The starting design is a nanobody of 120 residues, modelled against the toxin component of a toxin-antitoxin system from Actinomycetes. Residues are numbered sequentially along each chain, without an antibody numbering scheme.

Starting design: DVQLVESGGGLVQAGGSLRLSCAASGFTVGDSWMYWGRQAPGKGREWVSDIRAGSGRTYYASSVKGRFTISRDNAKNTLYLQMNNLKPEDTALYYCVKAEVRGNVVSTVWGQGTQVTVSS

Target, possibly one domain of the toxin: MQIYVLPRVHERHPDLSDEDVLTAFASVMTDARRDNDTWICIGLDGRGRNVEMVYRQLGDRVLIYHAMTPPTKKIKHEIERIRRNA

Co-folded model of the target and the binder:
């Protein structure tokens, strides 16, 4: 699966490299589908940090357009709520 | 080819212990980033614990820290998860996973899973 991390992720969060985000995506701890092609998830990077991510699935590709650490309470609650109603 | 076969699941009473095994073939466990995930009925998949390639540094989900221990035996090419003080919320299908990040490509290989059921 090819993963594309938008440059703005690094610009907004300079402490998150492509490798940090890709590692976190490979170890997704929790996830939820927000709408048709939009997903939210939390993974663990190579430094042991929990990383929240928002991505779109576009066929066989994934576009990550938001990532930050630590995860917000808002995204944790949103994931939990979506999973409860699924 | 890479294959992962989990075993050691079963029915156990709360407070009990189980040891899960993941027999690996087609690669060397000690050279790979590996983790245990789980999926409870009606819920999404959840990362439980991982062990990093080479160094063997380990990480745990907060819900299992202090109760679960991930380890490997490179001579047997096998990954383990020792689960102590089991709780009903630990009931799930447990998966062994091999993860790899190469460039912008993420790949994972999953086993079929082994069922753990914890009764009160």

In the binder's CDR3, Asn104 and Val106 pair backbone to backbone with target strand residues Ile3 and Met1, while Val101 and Val106 lean on a target helix at Leu22. From CDR1, Trp33 and Tyr35 meet the target around Ala26 and Ser27. In CDR2, Arg52 hydrogen-bonds to the backbone of target Asp45, and Tyr59 covers target Leu44 and Gly48. Framework Trp47 rests on target Met29 and Leu44, and the backbone of framework Arg45 bonds to target Arg83.

Nothing here is measured: the structures and all effects on binding are computed predictions. Each step alters the reference, meaning the best design so far, and its changes carry forward only if the variant outranks it.

Step 1 puts phenylalanine in place of Tyr35 and serine in place of Arg52, and the variant ranks worse. Both original residues hydrogen-bond to the target backbone, at Ala26 and Asp45 respectively. Phenylalanine lacks the hydroxyl and serine the reach, so both bonds are plausibly lost, though the variant has no reliable pose to show it.

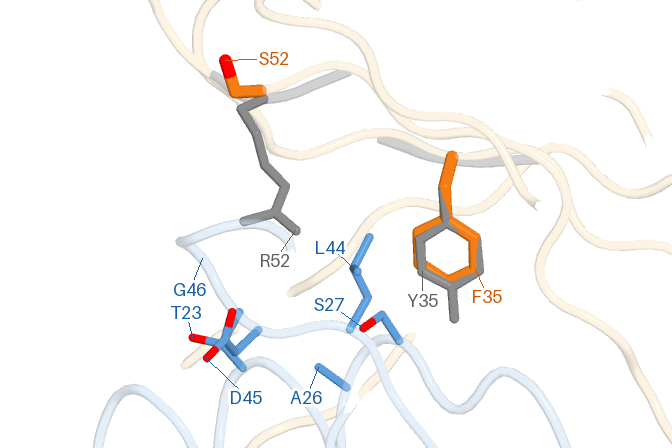
Phe35 and Ser52 overlaid on the reference pose near target Ala26, Ser27 and Asp45, with old side chains gray, new ones orange and target residues blue. Here and below, any dashes link polar atoms that lie close in one sampled model; the text goes by what most predictions agree on, which may be fewer bonds.

Step 2, with tryptophan in place of Tyr35 and asparagine in place of Val101, comes out behind in the prediction. Its placement on the target is uncertain. The larger indole may be unable to reproduce tyrosine's bond to target Ala26, and asparagine offers a polar amide where valine meets the hydrophobic target Leu22.

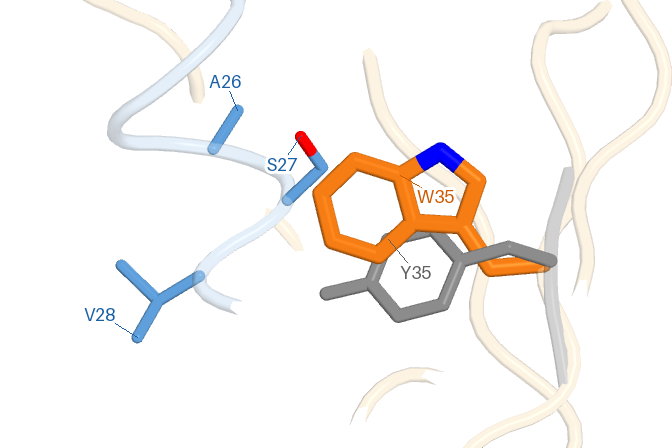
Tryptophan in place of Tyr35, laid onto the reference pose beside target Ala26, Ser27 and Val28.

Step 3 tries glutamate in place of Asp50, serine in place of Val101 and tyrosine in place of Gly103. Computed binding goes down. In the reference, Asp50 grazes target Leu44, while Val101 and, faintly, Gly103 touch target Leu22. No dependable pose emerges, but a smaller polar residue and a bulky ring could together spoil the fit of CDR3 around that leucine.

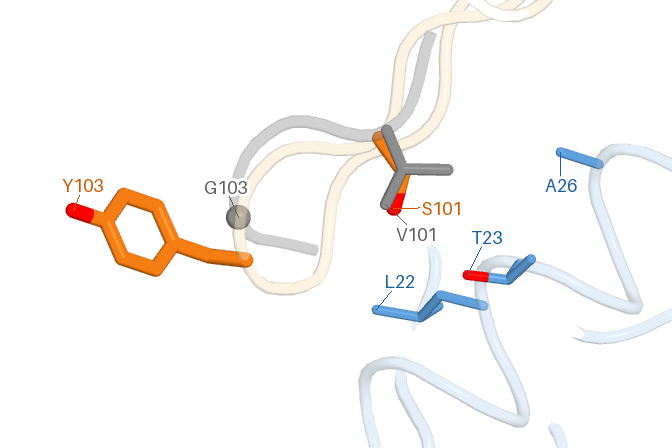
Serine in place of Val101 and tyrosine in place of Gly103, with target Leu22, Thr23 and Ala26.

Step 4 brings tyrosine in place of Asn104 and arginine in place of Thr108, a pair predicted to strengthen binding. Tyr104 keeps the backbone pairing with target Ile3 and gives up asparagine's side-chain bond there. It gains a backbone bond to target Gln2, lies against target Asp18 and Leu22, and hydrogen-bonds to that aspartate, a natural partner for a phenolic hydroxyl. Where Thr108 only skims target Ala26, the longer Arg108 bonds to the backbone of target Phe25 and Ala26. Elsewhere, binder Asp50 gains a bond to target Ser27, and binder Tyr35 loses its hold on target Ala26 and Ser27. Either change could account for the gain, and both enter the new reference.

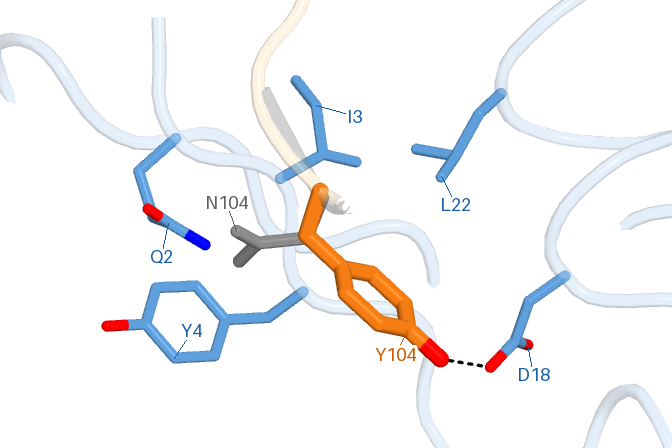
Tyrosine in place of Asn104, among target Gln2, Ile3, Asp18 and Leu22.

With aspartate in place of Trp33 and tryptophan in place of Tyr59, step 5 ranks higher. Trp33 spreads over target Thr23, Ala26 and Ser27, whereas Asp33 hardly reaches Thr23. Trp59 covers target Leu44 and Gly48 as the tyrosine does. Binder Asp50 now also meets target Leu44, and binder Ala99 meets target Ala26, so removing the bulky ring at 33 may let its neighbors settle closer. Both changes carry forward.

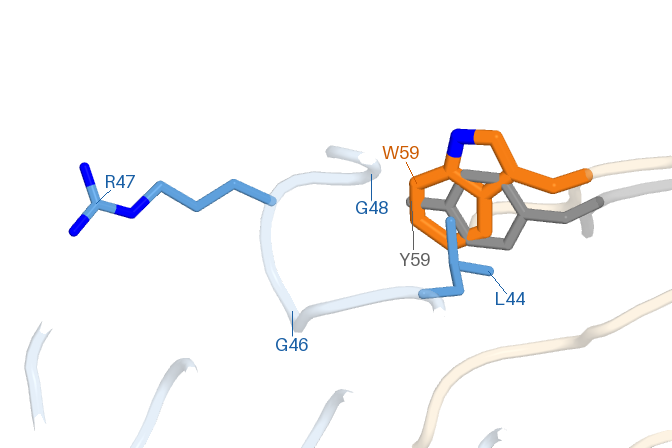
Tryptophan in place of Tyr59, with target Leu44, Gly46, Arg47 and Gly48.

Step 6 sets valine in place of Tyr35 and isoleucine in place of Asp50, and it ranks lower. Tyr35, which is back against target Ser27 in the current reference, gives way to a valine touching target Met29. Ile50 stays on target Leu44 but cannot make aspartate's hydrogen bond to Ser27. Binder Tyr95 and Arg108 gain contacts with target Met29 and Ala26 respectively, apparently too little to offset the losses around the serine.

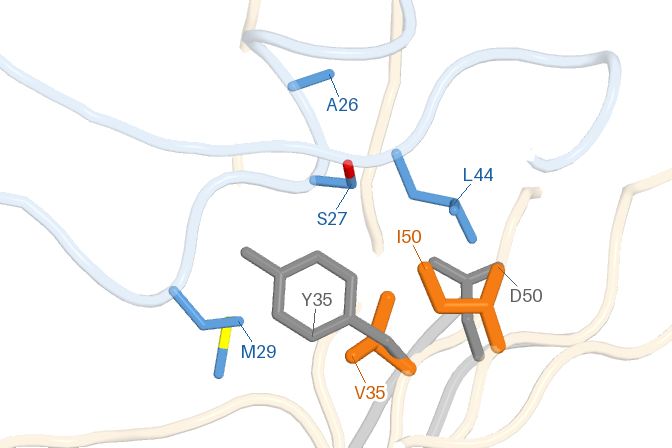
Isoleucine in place of Asp50 and valine in place of Tyr35, near target Ser27, Met29 and Leu44.

Step 7 has aspartate in place of Arg57 and asparagine in place of Val101. Computed binding goes down sharply. Binder Arg57 only brushes target Arg47, while Val101 sits on target Leu22, and the variant cannot be placed with confidence. Every polar replacement of Val101 so far accompanies a loss, suggesting a need for a hydrophobic side chain, although none is tested alone.

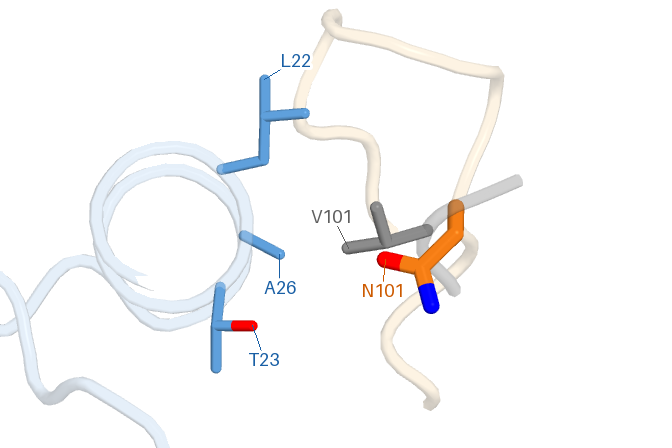
Asparagine in place of Val101, overlaid on the reference pose by target Leu22, Thr23 and Ala26.

Step 8 combines phenylalanine in place of Asp33, proline in place of Asp50 and tyrosine in place of Arg108, and ranks far worse. In the reference, Asp33 makes little contact, Asp50 bonds to target Ser27 and Arg108 bonds to the backbone of target Phe25. Without a trustworthy pose the cause is conjecture: both bonds may go, and proline may distort the binder's strand.

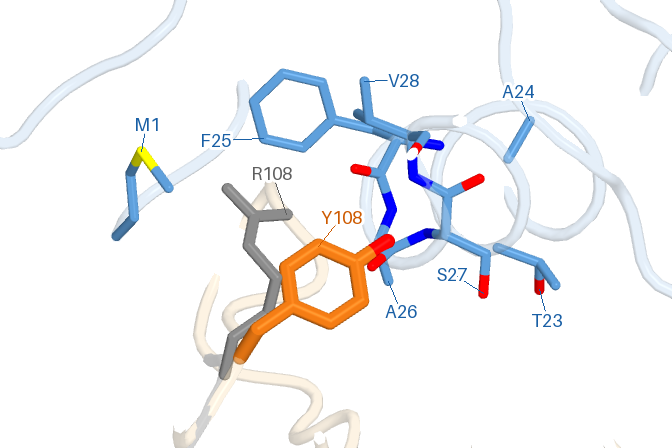
Tyrosine in place of Arg108, set onto the reference pose near target Met1, Phe25 and Ala26.

In step 9, valine in place of Tyr104, tyrosine in place of Val105 and methionine in place of Arg108 leave the design far behind in the prediction. The new contacts are unresolved. Valine is probably too short to reach target Asp18, and methionine cannot donate arginine's bond to target Phe25. Val105 has only glancing contact with target Met1 and Gln2, so the effect of a ring there is unclear.

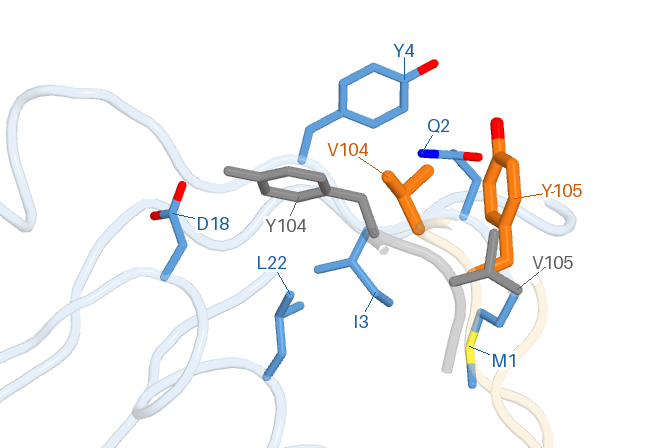
Valine in place of Tyr104 and tyrosine in place of Val105, on the reference pose with target Met1, Gln2, Asp18 and Leu22.

Step 10 puts tyrosine in place of Trp59 and asparagine in place of Tyr104, and ranks about the same. Both starting residues resume their old contacts, with Asn104 preserving the backbone pairing to target Ile3. Binder Arg52 trades its close fit against target Leu44 for a bond to target Ser27. The larger rings thus seem dispensable here, which hints that Arg108 matters in step 4. The reference keeps Trp59 and Tyr104.

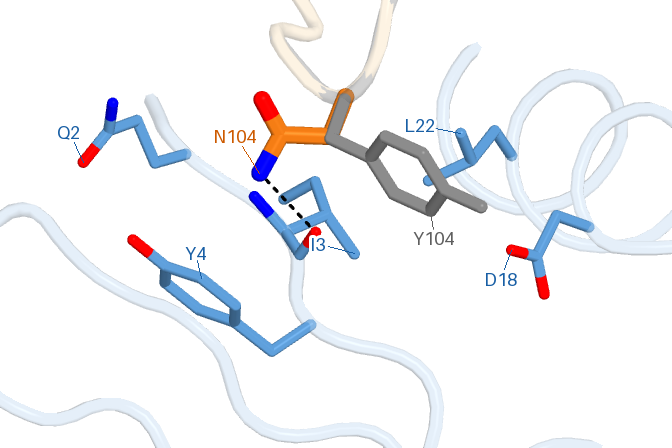
Asparagine in place of Tyr104, with target Gln2, Ile3, Asp18 and Leu22.

Step 11, threonine in place of both Val105 and Arg108, is predicted to weaken binding greatly. The model finds no convincing pose. Threonine is close to valine in size but much shorter than arginine, so losing the bond to the backbone of target Phe25 is the likelier cause, though the changes are not separated.

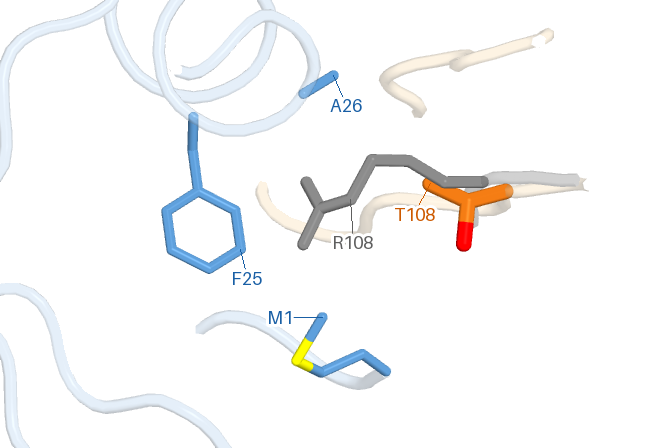
Threonine in place of Arg108, superimposed on the reference pose beside target Met1, Phe25 and Ala26.

Step 12 uses lysine in place of both Arg52 and Arg57, with leucine in place of Val105. It ranks lower. Arg52 bonds to the backbone of target Leu44 and Asp45, whereas Lys52 keeps Leu44 and exchanges Asp45 for target Ser27. Lys57 makes no lasting contact. Leu105 leans on target Gln2, but binder Tyr104 loses its backbone bond to that residue. Since charge is conserved, arginine's broad, branched set of donors may be what suits position 52.

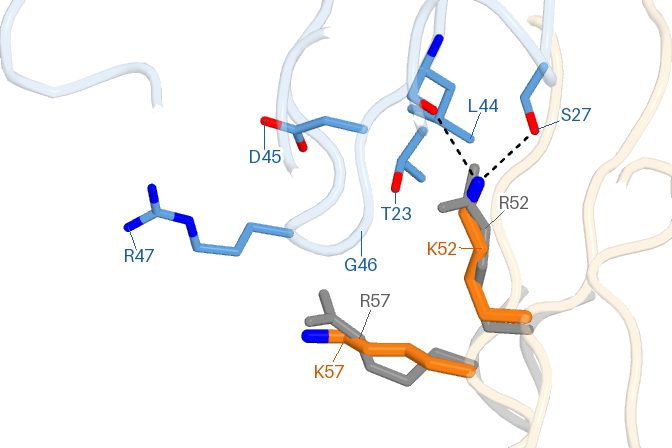
Lysine in place of Arg52 and Arg57, near target Ser27, Leu44, Asp45 and Arg47.

With phenylalanine in place of Tyr35 and glutamine in place of Val105, step 13 comes out behind in the prediction. Gln105 adds a hydrogen bond and closer contact with target Gln2, while Phe35 only grazes target Ala26 and Ser27. The looser fit at Ser27 may outweigh the new bond, but the contacts do not settle this.

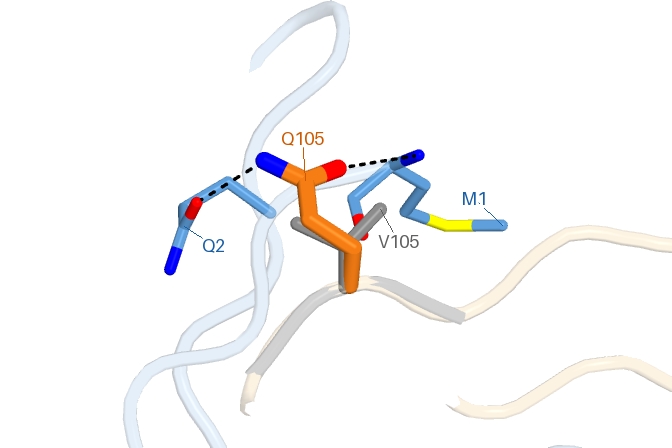
Glutamine in place of Val105, beside target Met1 and Gln2.

Step 14 introduces aspartate in place of Tyr35 and asparagine in place of Arg52, and computed binding goes down steeply. No clear pose results. Both side chains are shorter, and they presumably fall short of target Ser27 and the backbone of target Leu44 and Asp45. As in step 1, changing these two positions together is costly.

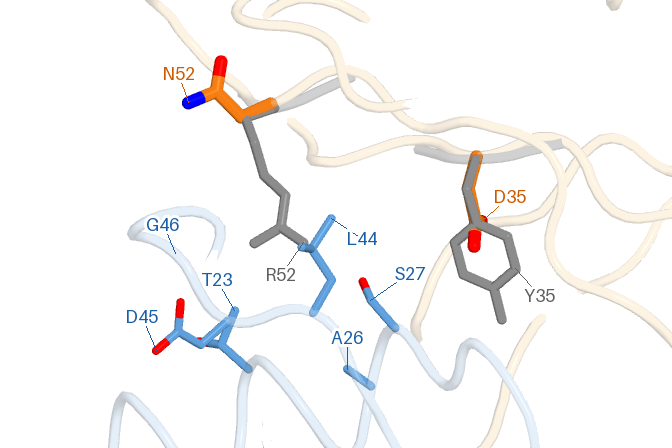
Asparagine in place of Arg52 and aspartate in place of Tyr35, laid onto the reference pose with target Ser27, Leu44 and Asp45.

Step 15 takes methionine in place of Trp59, leucine in place of Tyr104 and tyrosine in place of Val106. The variant ranks far lower, and its position on the target is undetermined. Val106 nestles among target Ile3, Leu22, Phe25 and Ala26, where a tyrosine may be too large and could pry apart the backbone pairing with target Met1. Losing the rings at 59 and 104 may also contribute.

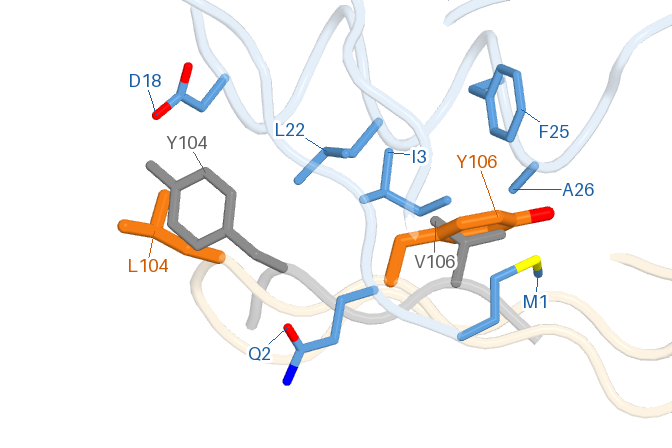
Tyrosine in place of Val106 and leucine in place of Tyr104, with target Met1, Ile3, Asp18, Leu22 and Phe25.

In step 16, serine in place of Gly30 and tyrosine in place of Trp59 leave computed binding essentially level. Neither residue at 30 holds a contact with the target, and Tyr59 still covers target Leu44 and Gly48. Binder Arg52 shifts toward target Ser27 as in step 10. Either aromatic ring appears to serve at 59, and the reference stands.

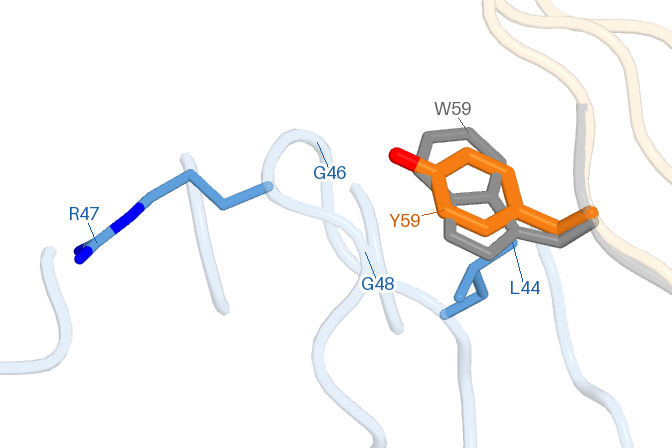
Tyrosine in place of Trp59, by target Leu44, Gly46, Arg47 and Gly48.

Step 17 puts alanine in place of Ser32, methionine in place of Asp33 and glutamate in place of Asp50, and comes out ahead in the prediction. Position 32 has no stable target contact before or after. Met33 rests on target Ala26, where a flexible nonpolar chain plausibly fits better than a carboxylate. Glu50 keeps the bond to target Ser27 while leaving target Leu44, and binder Arg108 regains its bond to the backbone of target Ala26. The changes carry forward together, their separate shares unknown.

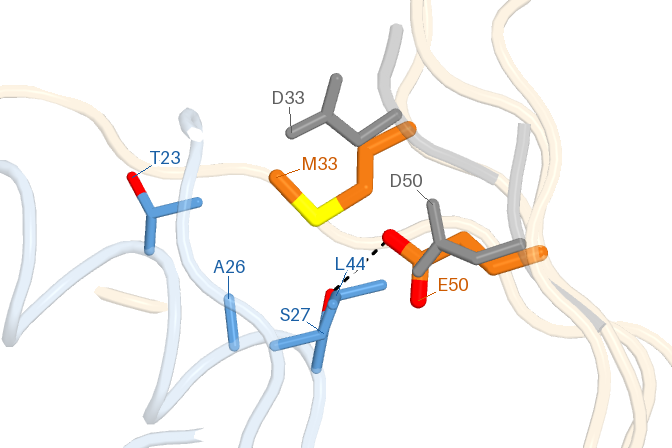
Glutamate in place of Asp50 and methionine in place of Asp33, with target Thr23, Ala26, Ser27 and Leu44.

The design from step 17 is the best overall. It ranks far better than the start, and its interface is predicted with confidence. It differs from the start by Ala32, Met33, Glu50, Trp59, Tyr104 and Arg108.

Final design: DVQLVESGGGLVQAGGSLRLSCAASGFTVGDAMMYWGRQAPGKGREWVSEIRAGSGRTWYASSVKGRFTISRDNAKNTLYLQMNNLKPEDTALYYCVKAEVRGYVVSRVWGQGTQVTVSS

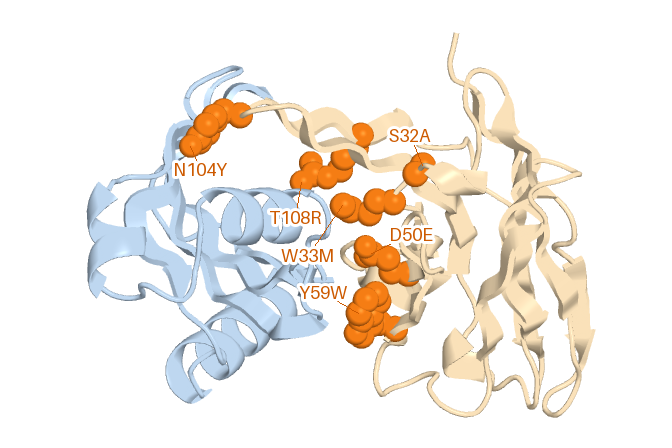
The whole final complex, with the target pale blue, the binder pale orange and the side chains that differ from the start as orange spheres.

Since every step changes several residues, the preferences of single positions remain inferences. The predictions favor a CDR3 that pairs its backbone with target Met1 and Ile3 and sets compact hydrophobic side chains, Val101 and Val106, against the neighboring helix. Tyrosine or asparagine can serve at 104. At 108 they favor arginine, a long donor that reaches the backbone of target Phe25 and Ala26, and every variant that gives it up ranks far worse.

Outside CDR3, they favor methionine at 33 against target Ala26, a carboxylate at 50 for target Ser27, arginine at 52 for the backbone of target Leu44 and Asp45, and an aromatic ring at 59. Framework Arg45 and Trp47 also contact the target but are never varied. Binder Tyr35 is best kept, as all its replacements accompany losses, although the final contacts do not explain why. The predictions count against polar residues at 101, a bulky ring at 106, isoleucine or proline at 50, and shorter side chains at 52 or 108.